Student: The target is ribosomal protein L7Ae/L30e/S12e/Gadd45 from Clostridia: MNDRALGLLGIARRASALSLGHDAALSSVKEGRASVCILASDSSERLKDEFISLCEKTGGKTPAITLGCTMNDLGRCLGAKMTAVLTVNDGGFARKITELIREESNI

The starting nanobody, numbered sequentially, is: EVQLVESGGGVVQPGGSLRLSCAASGFTISDANMYWYRQAAGIERELIASIYNDGGTKYVDSVKGRFTISRDNSENTMYLQMNSLRAEDTGLYYCAKARGLFIPLSSKDAKYVYWGQGTLVTVSS

Structure prediction before any mutation:
């Protein structure tokens, strides 16, 4: 479980720095607003393939990460419905959240 | 085009050492997140070591303290130094490059990387 990363995601949501869900996340990456794309652990393979490919096309501008929690847990933590994908649209939040996800993983 | 060529595998006795190399082309290795995976017979590929574009590293517990991932940016080559080898380290070893800067969190993310062909390590007395 990525407790510290989820906490910072909650703060980022309150700062209006997230795009939640497929359509909002897709728009954010395509329009260059997304600093990182985060996928729930139980996101479908089709969704993961879609966003990982999209992010790869940005040439490293928007990395994609799989979070160690489910769509239900992510939605509940953010006070939102089930969330399979989101973007963090602020560089400072994105850097810190990514570092926490790496630190909280077993690898 | 992304290409990864592993070398340095072989047969070694328990307690021995090997150094694996992964020569990369089609991208600059210092701009990438790079990984070593291994696959024992009858088992899915296991992510064992990571080196990120910022130089940070991570290891699974089973190799921590025995294996060291590193890179030589001037040779565009990644390495895995394997010390204190055990029979359970036997397997096919793959280097991998993340698509973009994707950060796999588990071995189940294996489909989202570019793969080399693998190099065989056999630890046998």
């Amino acid at each position: 479980m990525n407790d510290r990363a989820l906490g910072l995601l909650g703060i980022a949501r309150r700062a209006s720095a997230l795009s939640l869900g497929h359509d909002a996340a897709l728009s954010s990456v395509k329009e260059g607003r997304a600093s990182v794309c985060i996928l729930a652990s139980d996101s479908s393979e089709r969704l993961k393939d879609e966003f990982i490919s999209l992010c790869e096309k940005t040439g490293g501008k928007t990395p994609a990460i799989t979070l160690g929690c489910t769509m239900n847990d992510l939605g509940r933590c953010l006070g939102a419905k089930m969330t399979a994908v989101l973007t963090v649209n602020d560089g400072g939040f994105a850097r810190k959240i990514t570092e926490l996800i790496r630190e909280e993983s077993n690898i | 085009e992304v290409q990864l060529v592993e070398s340095g595998g072989g047969v070694v006795q328990p307690g021995g050492s090997l150094r694996l190399s992964c020569a990369a082309s089609g991208f600059t290795i210092s701009d990438a997140n790079m990984y070593w995976y291994r696959q024992a017979a009858g088992i899915e590929r296991e992510l064992i070591a990571s080196i990120y574009n910022d130089g940070g590293t991570k290891y699974v517990d089973s190799v921590k303290g025995r294996f060291t991932i590193s890179r030589d940016n001037s040779e565009n080559t990644m390495y895995l130094q394997m010390n204190s080898l055990r029979a359970e380290d036997t397997g096919l070893y793959y280097c991998a490059k993340a698509r973009g800067l994707f950060i796999p969190l588990s071995s189940k993310d294996a489909k989202y990387v570019y793969w080399g062909q693998g190099t065989l390590v056999t630890v046998s007395s």

Tutor: All structures and binding changes here are computed predictions, not measurements.

Student: Binder Arg99 touches target Ile52 and Glu56, while binder Ile103 pairs backbones with target Ala64 and touches Ile65 and Arg102. Would Arg99→His with Ile103→Glu be worth keeping?

Tutor: No, predicted binding declines sharply. No reliable pose emerges, so a cost from burying glutamate is only a guess.

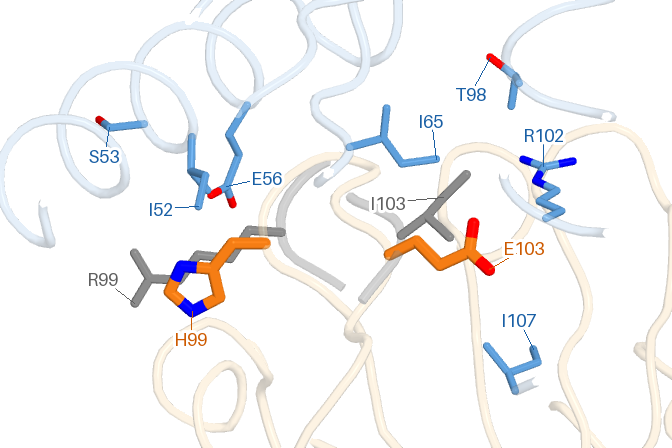
Arg99→His and Ile103→Glu near target Glu56 and Ile65, with old side chains gray, new ones orange and target residues blue. Throughout, dashed lines are the polar contacts of just the one model drawn; a bond that most other predictions lack is treated as absent in the text.

Student: Binder Tyr52 rests on target Arg102, and binder Tyr112 on target Lys48, Asp49 and Ile52. Do Tyr52→Arg and Tyr112→Ile improve affinity?

Tutor: No, predicted affinity drops. The binder's placement is too uncertain to explain why.

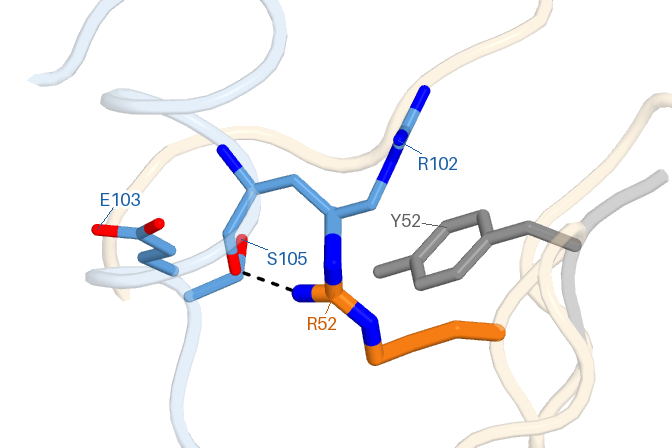
Tyr52→Arg near target Arg102.

Student: Binder Gly56 grazes target Arg102; binder Lys58 hydrogen-bonds to target Ser105's backbone and touches Ile107. Could Gly56→Tyr with Lys58→Gly boost binding?

Tutor: Yes, a large boost is predicted, making this the current lead. Tyr56 lies against target Arg102, Gly58 skims target Ile107, and binder Asp61 and Lys64 gain hydrogen bonds to target Asn106. Aromatic rings suit arginine's flat, charged end, though either mutation could be responsible.

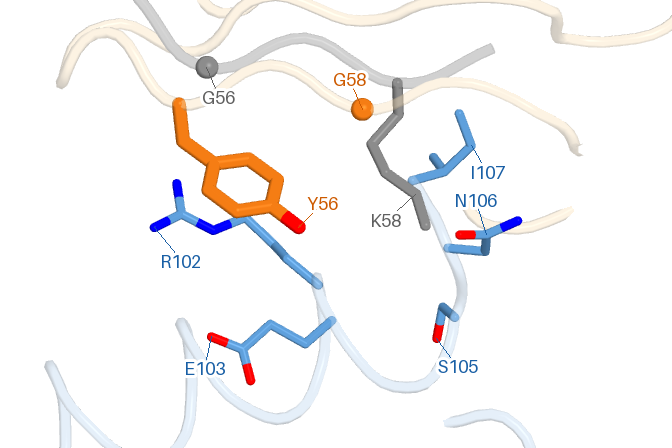
Gly56→Tyr and Lys58→Gly near target Arg102 and Ile107.

Student: Binder Leu101 touches target Gly60 and Pro63, binder Pro104 grazes target Ile107, and binder Tyr112 hydrogen-bonds to target Asp49. Would a candidate with Leu101→Ile, Pro104→Ile and Tyr112→Phe bind less well than the current lead?

Tutor: Yes, less well, as modelled. Ile101 pairs backbones with target Ala64 and Thr66, while binder Ile103 loses its pairing. Ile104 makes little contact, and Phe112 lacks the hydrogen-bonding hydroxyl. Either lost bond may matter.

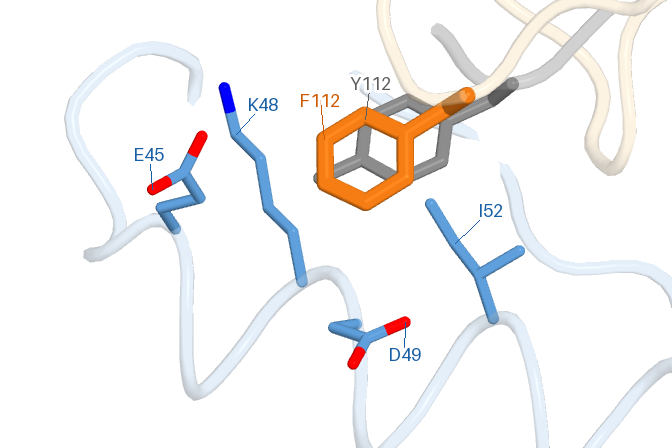
Tyr112→Phe near target Asp49 and Ile52.

Student: Binder Asp54 salt-bridges target Arg102, binder Phe102 touches target Ile52, Ala64 and Thr66, and binder Tyr112 bonds to target Asp49. Are Asp54→Tyr, Phe102→Leu and Tyr112→Arg worth adopting?

Tutor: No, predicted binding falls steeply. Tyr54 loses the bridge, and Leu102 holds only target Ile52. Arg112 bridges target Glu45 and Asp49 but sits near positive Lys48, which may offset that gain.

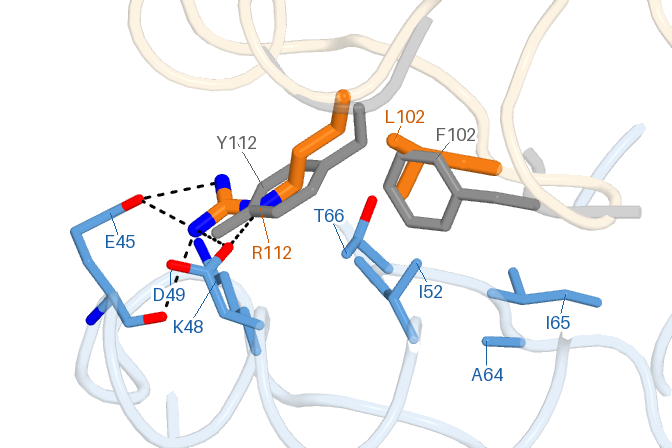
Phe102→Leu and Tyr112→Arg near target Lys48, Asp49 and Ile52.

Student: Binder Tyr56 covers target Arg102, and binder Phe102 reaches target Thr66. Does Tyr56→Ser with Phe102→Leu raise affinity?

Tutor: No, computed affinity drops. Ser56 hardly reaches the arginine and Leu102 loses the threonine, suggesting that the smaller side chains cover too little.

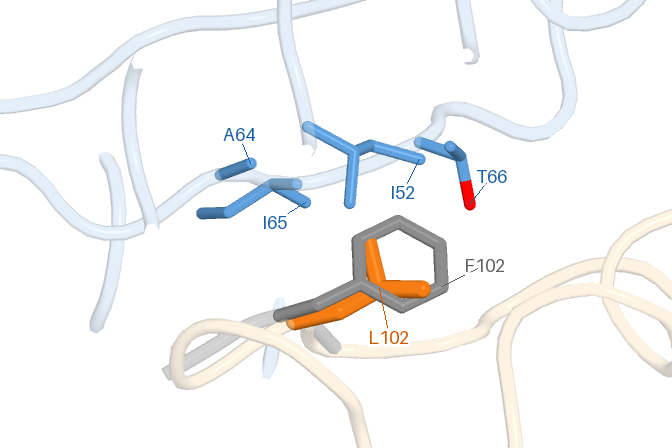
Phe102→Leu near target Ile52 and Thr66.

Student: With binder Tyr56 on target Arg102 and binder Tyr112 bonded to target Asp49, could Tyr56→Thr plus Tyr112→Arg strengthen binding?

Tutor: No, it is expected to weaken. Thr56 hydrogen-bonds to target Arg102, and Arg112 bridges target Glu45 and Asp49, but binder Asp109 loses its bridge to target Lys48. Polar contacts may not replace what the rings provide.

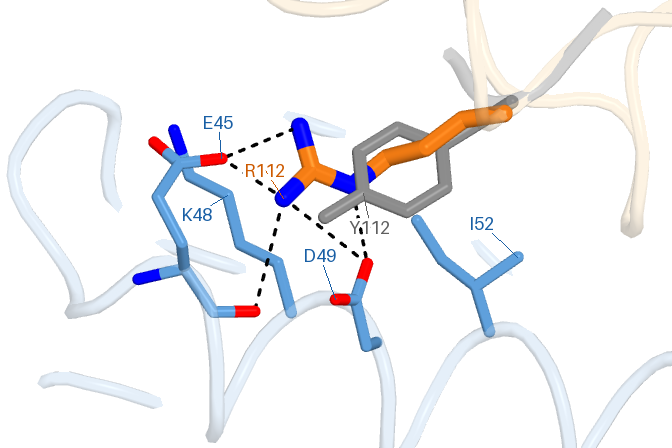
Tyr112→Arg near target Glu45 and Asp49.

Student: Binder Phe102 sits on target Ile52, and binder Ile103 on target Ile65. Would Phe102→Val with Ile103→Asp bind less well?

Tutor: Yes, far less well in the prediction. Val102 takes over the backbone pairing with target Ala64, and Asp103 merely brushes target Thr66. Lost hydrophobic packing is a plausible cause.

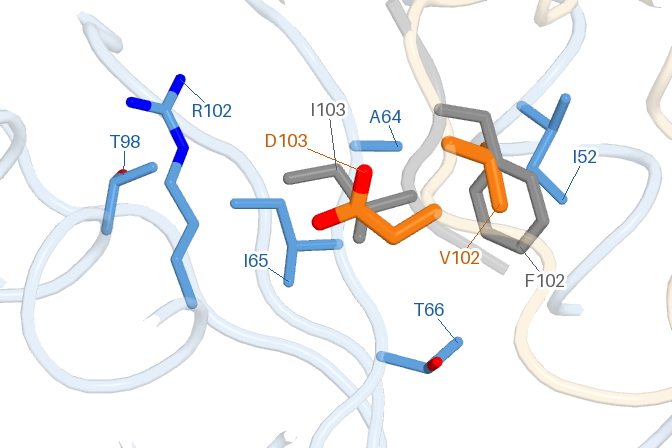
Phe102→Val and Ile103→Asp near target Ala64 and Ile65.

Student: Binder Leu101 meets target Gly60 and Pro63, binder Phe102 meets target Ile52, Ala64 and Thr66, and binder Pro104 skims target Ile107. Would Leu101→Asn, Phe102→Met and Pro104→Ile be worth keeping?

Tutor: Yes, predicted binding improves, and this becomes the current lead. On the target, Asn101 retains Gly60, Met102 retains Ile52 and Ala64, and Ile104 still just skims Ile107. The benefit may be indirect: binder Tyr59 now pairs backbones with target Asn106, and binder Ile103 reaches target Thr98.

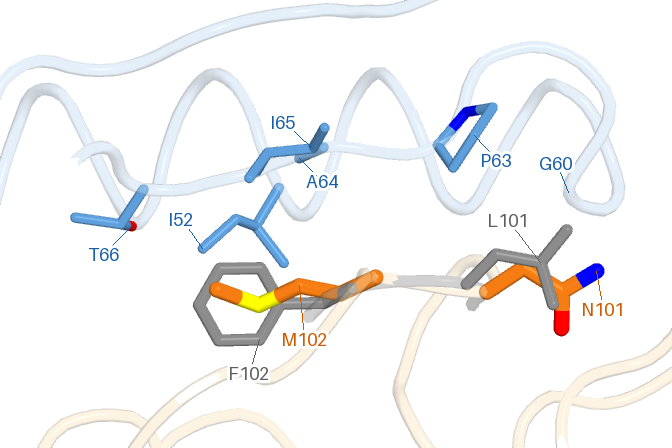
Leu101→Asn and Phe102→Met near target Gly60 and Ile52.

Student: Binder Tyr56 lies on target Arg102, and binder Met102 on target Ile52 and Ala64. Do Tyr56→Gly and Met102→Phe improve affinity?

Tutor: No, modelled affinity drops. Phe102 adds target Ile65, but Gly56 scarcely meets the arginine, making the missing tyrosine the likelier cause.

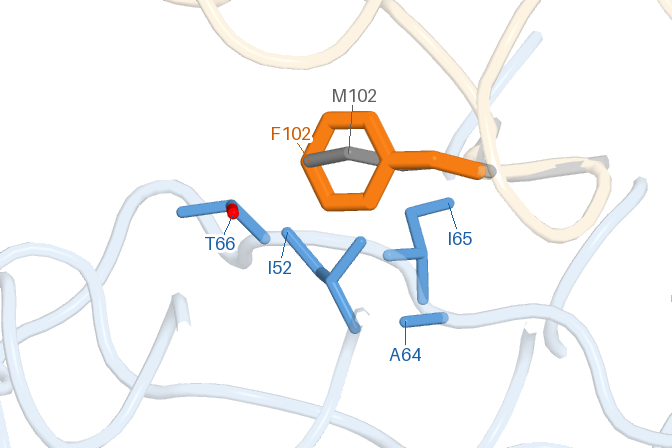
Met102→Phe near target Ile52 and Ile65.

Student: Binder Gly100 lightly touches target Cys55, Glu56, Gly60, Thr62 and Pro63; binder Met102 rests on target Ile52 and Ala64. Could Gly100→Tyr with Met102→Thr boost binding?

Tutor: No, a large reduction is predicted. Tyr100 presses on target Ile52 and Glu56, while Thr102 makes only faint contact. Added bulk may displace the loop.

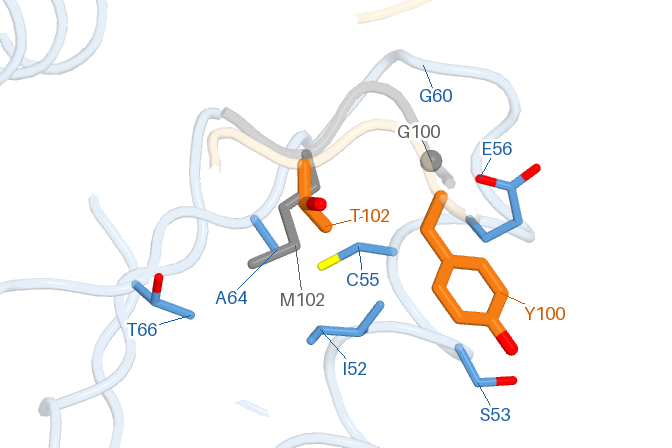
Gly100→Tyr and Met102→Thr near target Ile52 and Glu56.

Student: Binder Met102 touches target Ile52 and Ala64, while binder Val113 has no lasting contact. Would Met102→Tyr with Val113→Ala bind less well?

Tutor: No, it is predicted to bind better and becomes the current lead. Tyr102 keeps those contacts, adds target Ile65 and hydrogen-bonds to target Thr66. A ring with a hydroxyl plausibly suits this hydrophobic patch with a polar edge. Ala113 stays off the target but could help indirectly.

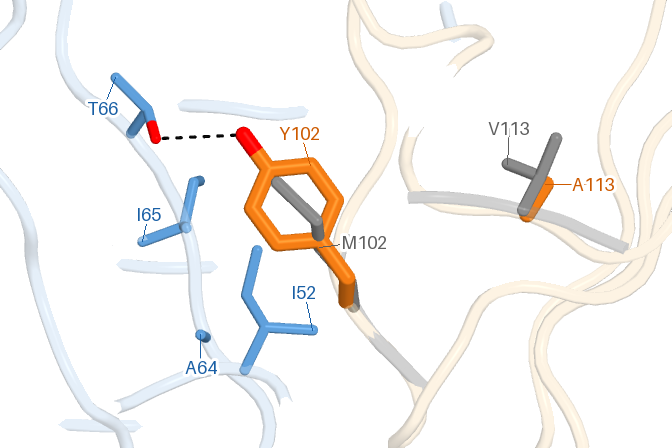
Met102→Tyr and Val113→Ala, with target Ile65 and Thr66.

Student: Binder Tyr52 touches target Arg102 and Ile107; binder Arg99 bridges target Glu56 and hydrogen-bonds to Ser53. Are Tyr52→Asp and Arg99→Glu worth adopting?

Tutor: Not especially; predicted binding barely changes, so the current lead stays. Asp52 bridges target Arg102, while Glu99 touches only target Ile52. Gains and losses may cancel.

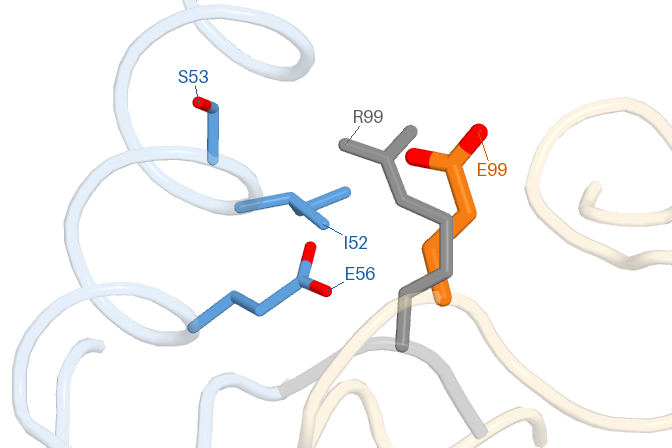
Arg99→Glu near target Ile52 and Glu56.

Student: Binder Tyr102 bonds to target Thr66, and binder Leu105 nestles among target Ile65, Ile101, Ser105 and Ile107. Do Tyr102→Leu and Leu105→Thr raise affinity?

Tutor: No, predicted affinity drops sharply. Leu102 loses the hydrogen bond, and Thr105 keeps only target Ser105. Threonine is probably too small and polar for those isoleucines.

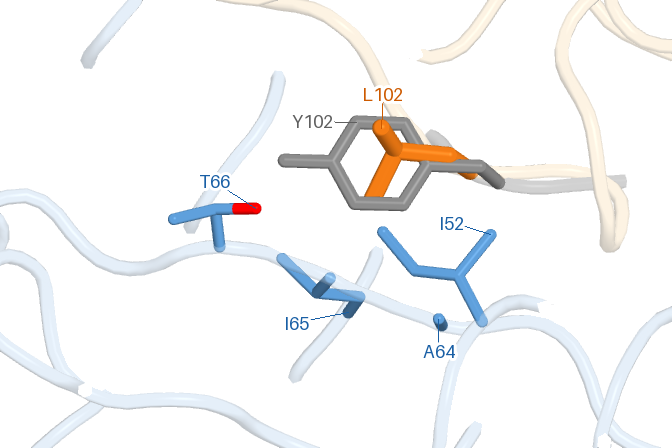
Tyr102→Leu near target Ile65 and Thr66.

Student: Binder Gly100 skims target Glu56 and the adjoining loop, and binder Tyr102 reaches target Ile65 and Thr66. Could Gly100→Gln with Tyr102→Leu strengthen binding?

Tutor: No, much weaker binding is expected. Gln100 leans on target Glu56, and Leu102 loses both those partners. Crowding and lost coverage may both contribute.

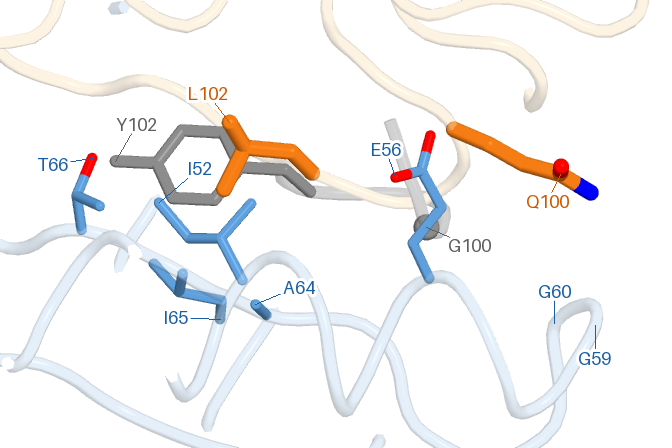
Gly100→Gln and Tyr102→Leu near target Glu56 and Thr66.

Student: Binder Tyr52 touches target Arg102 and bonds to Ile107's backbone, while binder Gly100 grazes target Glu56. Would Tyr52→Val with Gly100→Asn bind less well?

Tutor: Yes, far less well, as computed. Val52 hardly reaches the arginine. Asn100 bonds to target Glu56's backbone, but binder Arg99 and Tyr114 lose contacts with that glutamate, possibly a poor exchange.

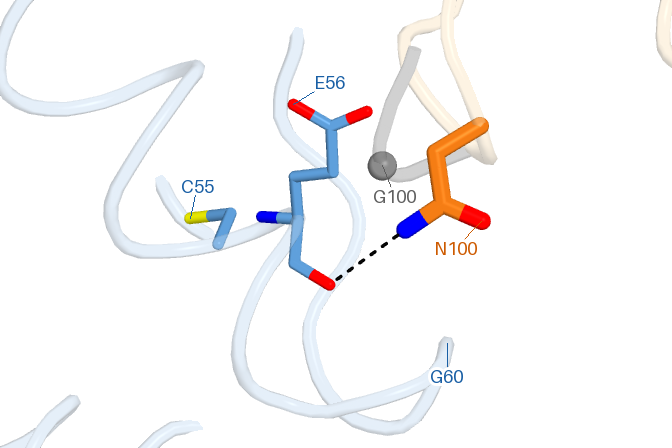
Gly100→Asn near target Glu56.

Student: Binder Asn101 bonds to target Gly60's backbone, binder Tyr102 to target Thr66, and binder Leu105 meets the target's isoleucine cluster. Would Asn101→Leu, Tyr102→Leu and Leu105→Thr be worth keeping?

Tutor: No, predicted binding declines. Both new leucines keep some packing without those hydrogen bonds, and Thr105 loses the isoleucines, all plausible costs. The decline is milder than without Asn101→Leu, suggesting that this asparagine is dispensable.

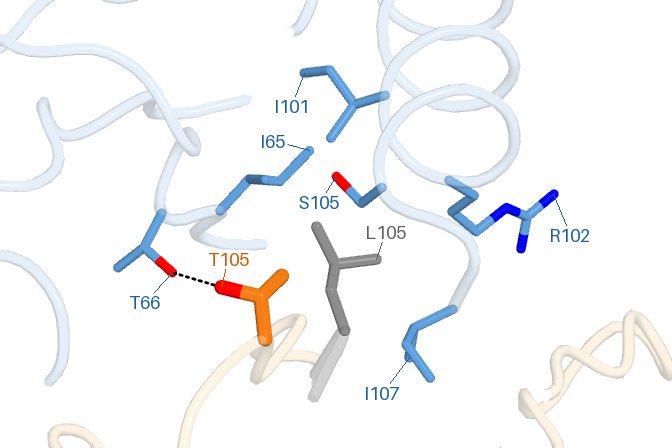
Leu105→Thr near target Ile65, Ile101 and Ile107.

Student: Binder Gly100 grazes target Glu56, binder Tyr114 hydrogen-bonds to it, and binder Asn101 bonds to target Gly60. Do Gly100→Asn, Asn101→His and Tyr114→Arg improve affinity?

Tutor: No, modelled affinity falls steeply. Asn100 bonds to target Glu56, and His101 to target Gly60 and Ala64, but Arg114 has no steady partner. Losing the glycine or tyrosine may outweigh the new bonds.

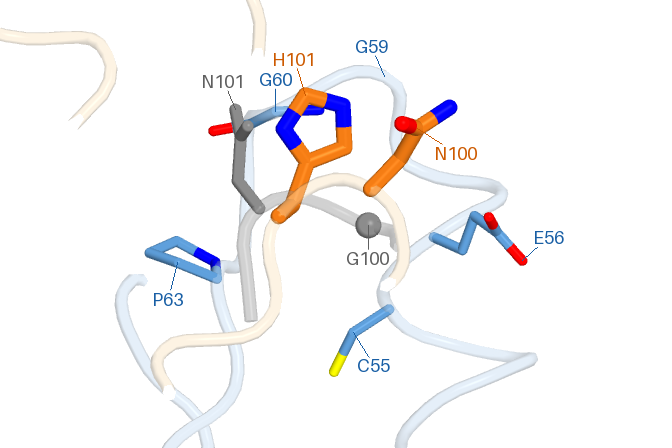
Gly100→Asn and Asn101→His near target Glu56 and Gly60.

Student: Binder Asp54 bridges target Arg102, and binder Tyr102 spans target Ile52, Ala64, Ile65 and Thr66. Could Asp54→Glu with Tyr102→Ile boost binding?

Tutor: No, a large loss is predicted. Glu54 preserves the bridge, whereas Ile102 loses target Ile65 and Thr66, making it the likelier cause.

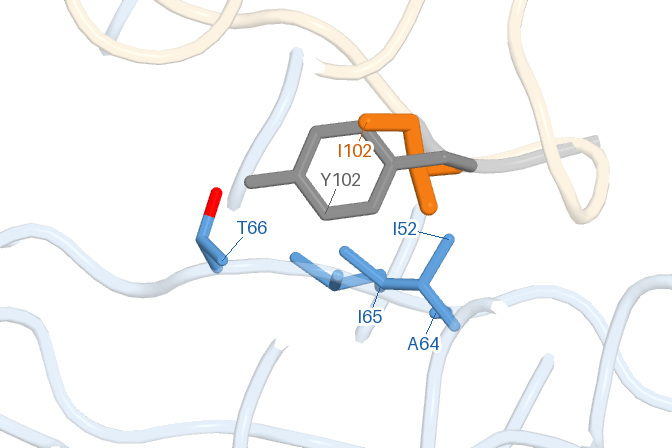
Tyr102→Ile near target Ile65 and Thr66.

Student: Which candidate is best overall?

Tutor: The one carrying Gly56→Tyr, Lys58→Gly, Leu101→Asn, Phe102→Tyr, Pro104→Ile and Val113→Ala. It has a confidently modelled interface and is predicted to bind far better than the start: EVQLVESGGGVVQPGGSLRLSCAASGFTISDANMYWYRQAAGIERELIASIYNDGYTGYVDSVKGRFTISRDNSENTMYLQMNSLRAEDTGLYYCAKARGNYIILSSKDAKYAYWGQGTLVTVSS

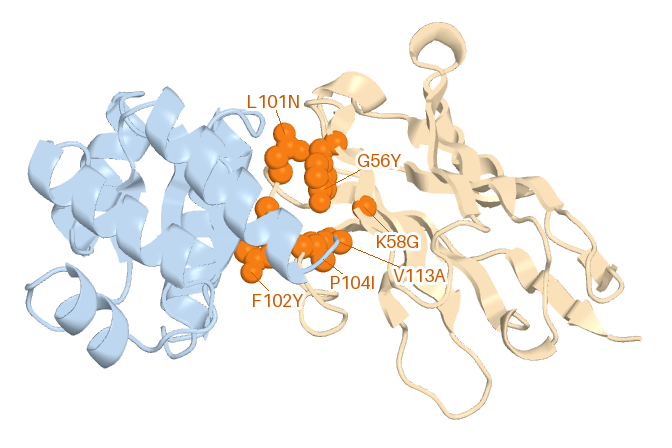
The final complex, with the target pale blue, the binder pale orange and mutated side chains as orange spheres.

Student: What does this target want from a binder?

Tutor: Mutations come in groups here, so individual preferences are inferred. In the binder's CDR3, the predictions favor tyrosine at 102, covering target Ile52, Ala64 and Ile65 and bonding to Thr66. They also favor hydrophobic binder residues at 103 and 105: isoleucine pairing backbones with target Ala64, and leucine among the target's isoleucines. Binder tyrosines at 112 and 114 suit the helix bearing target Glu45 and Glu56. In CDR2, binder Tyr52, Asp54 and Tyr56 surround target Arg102 with rings and a negative charge.

The predictions disfavor candidates that replace binder Gly100, put acids at 103, shrink 56 or 105, or place leucine, isoleucine, valine or threonine at 102. Extra hydrogen bonds and salt bridges seldom appear to repay lost packing.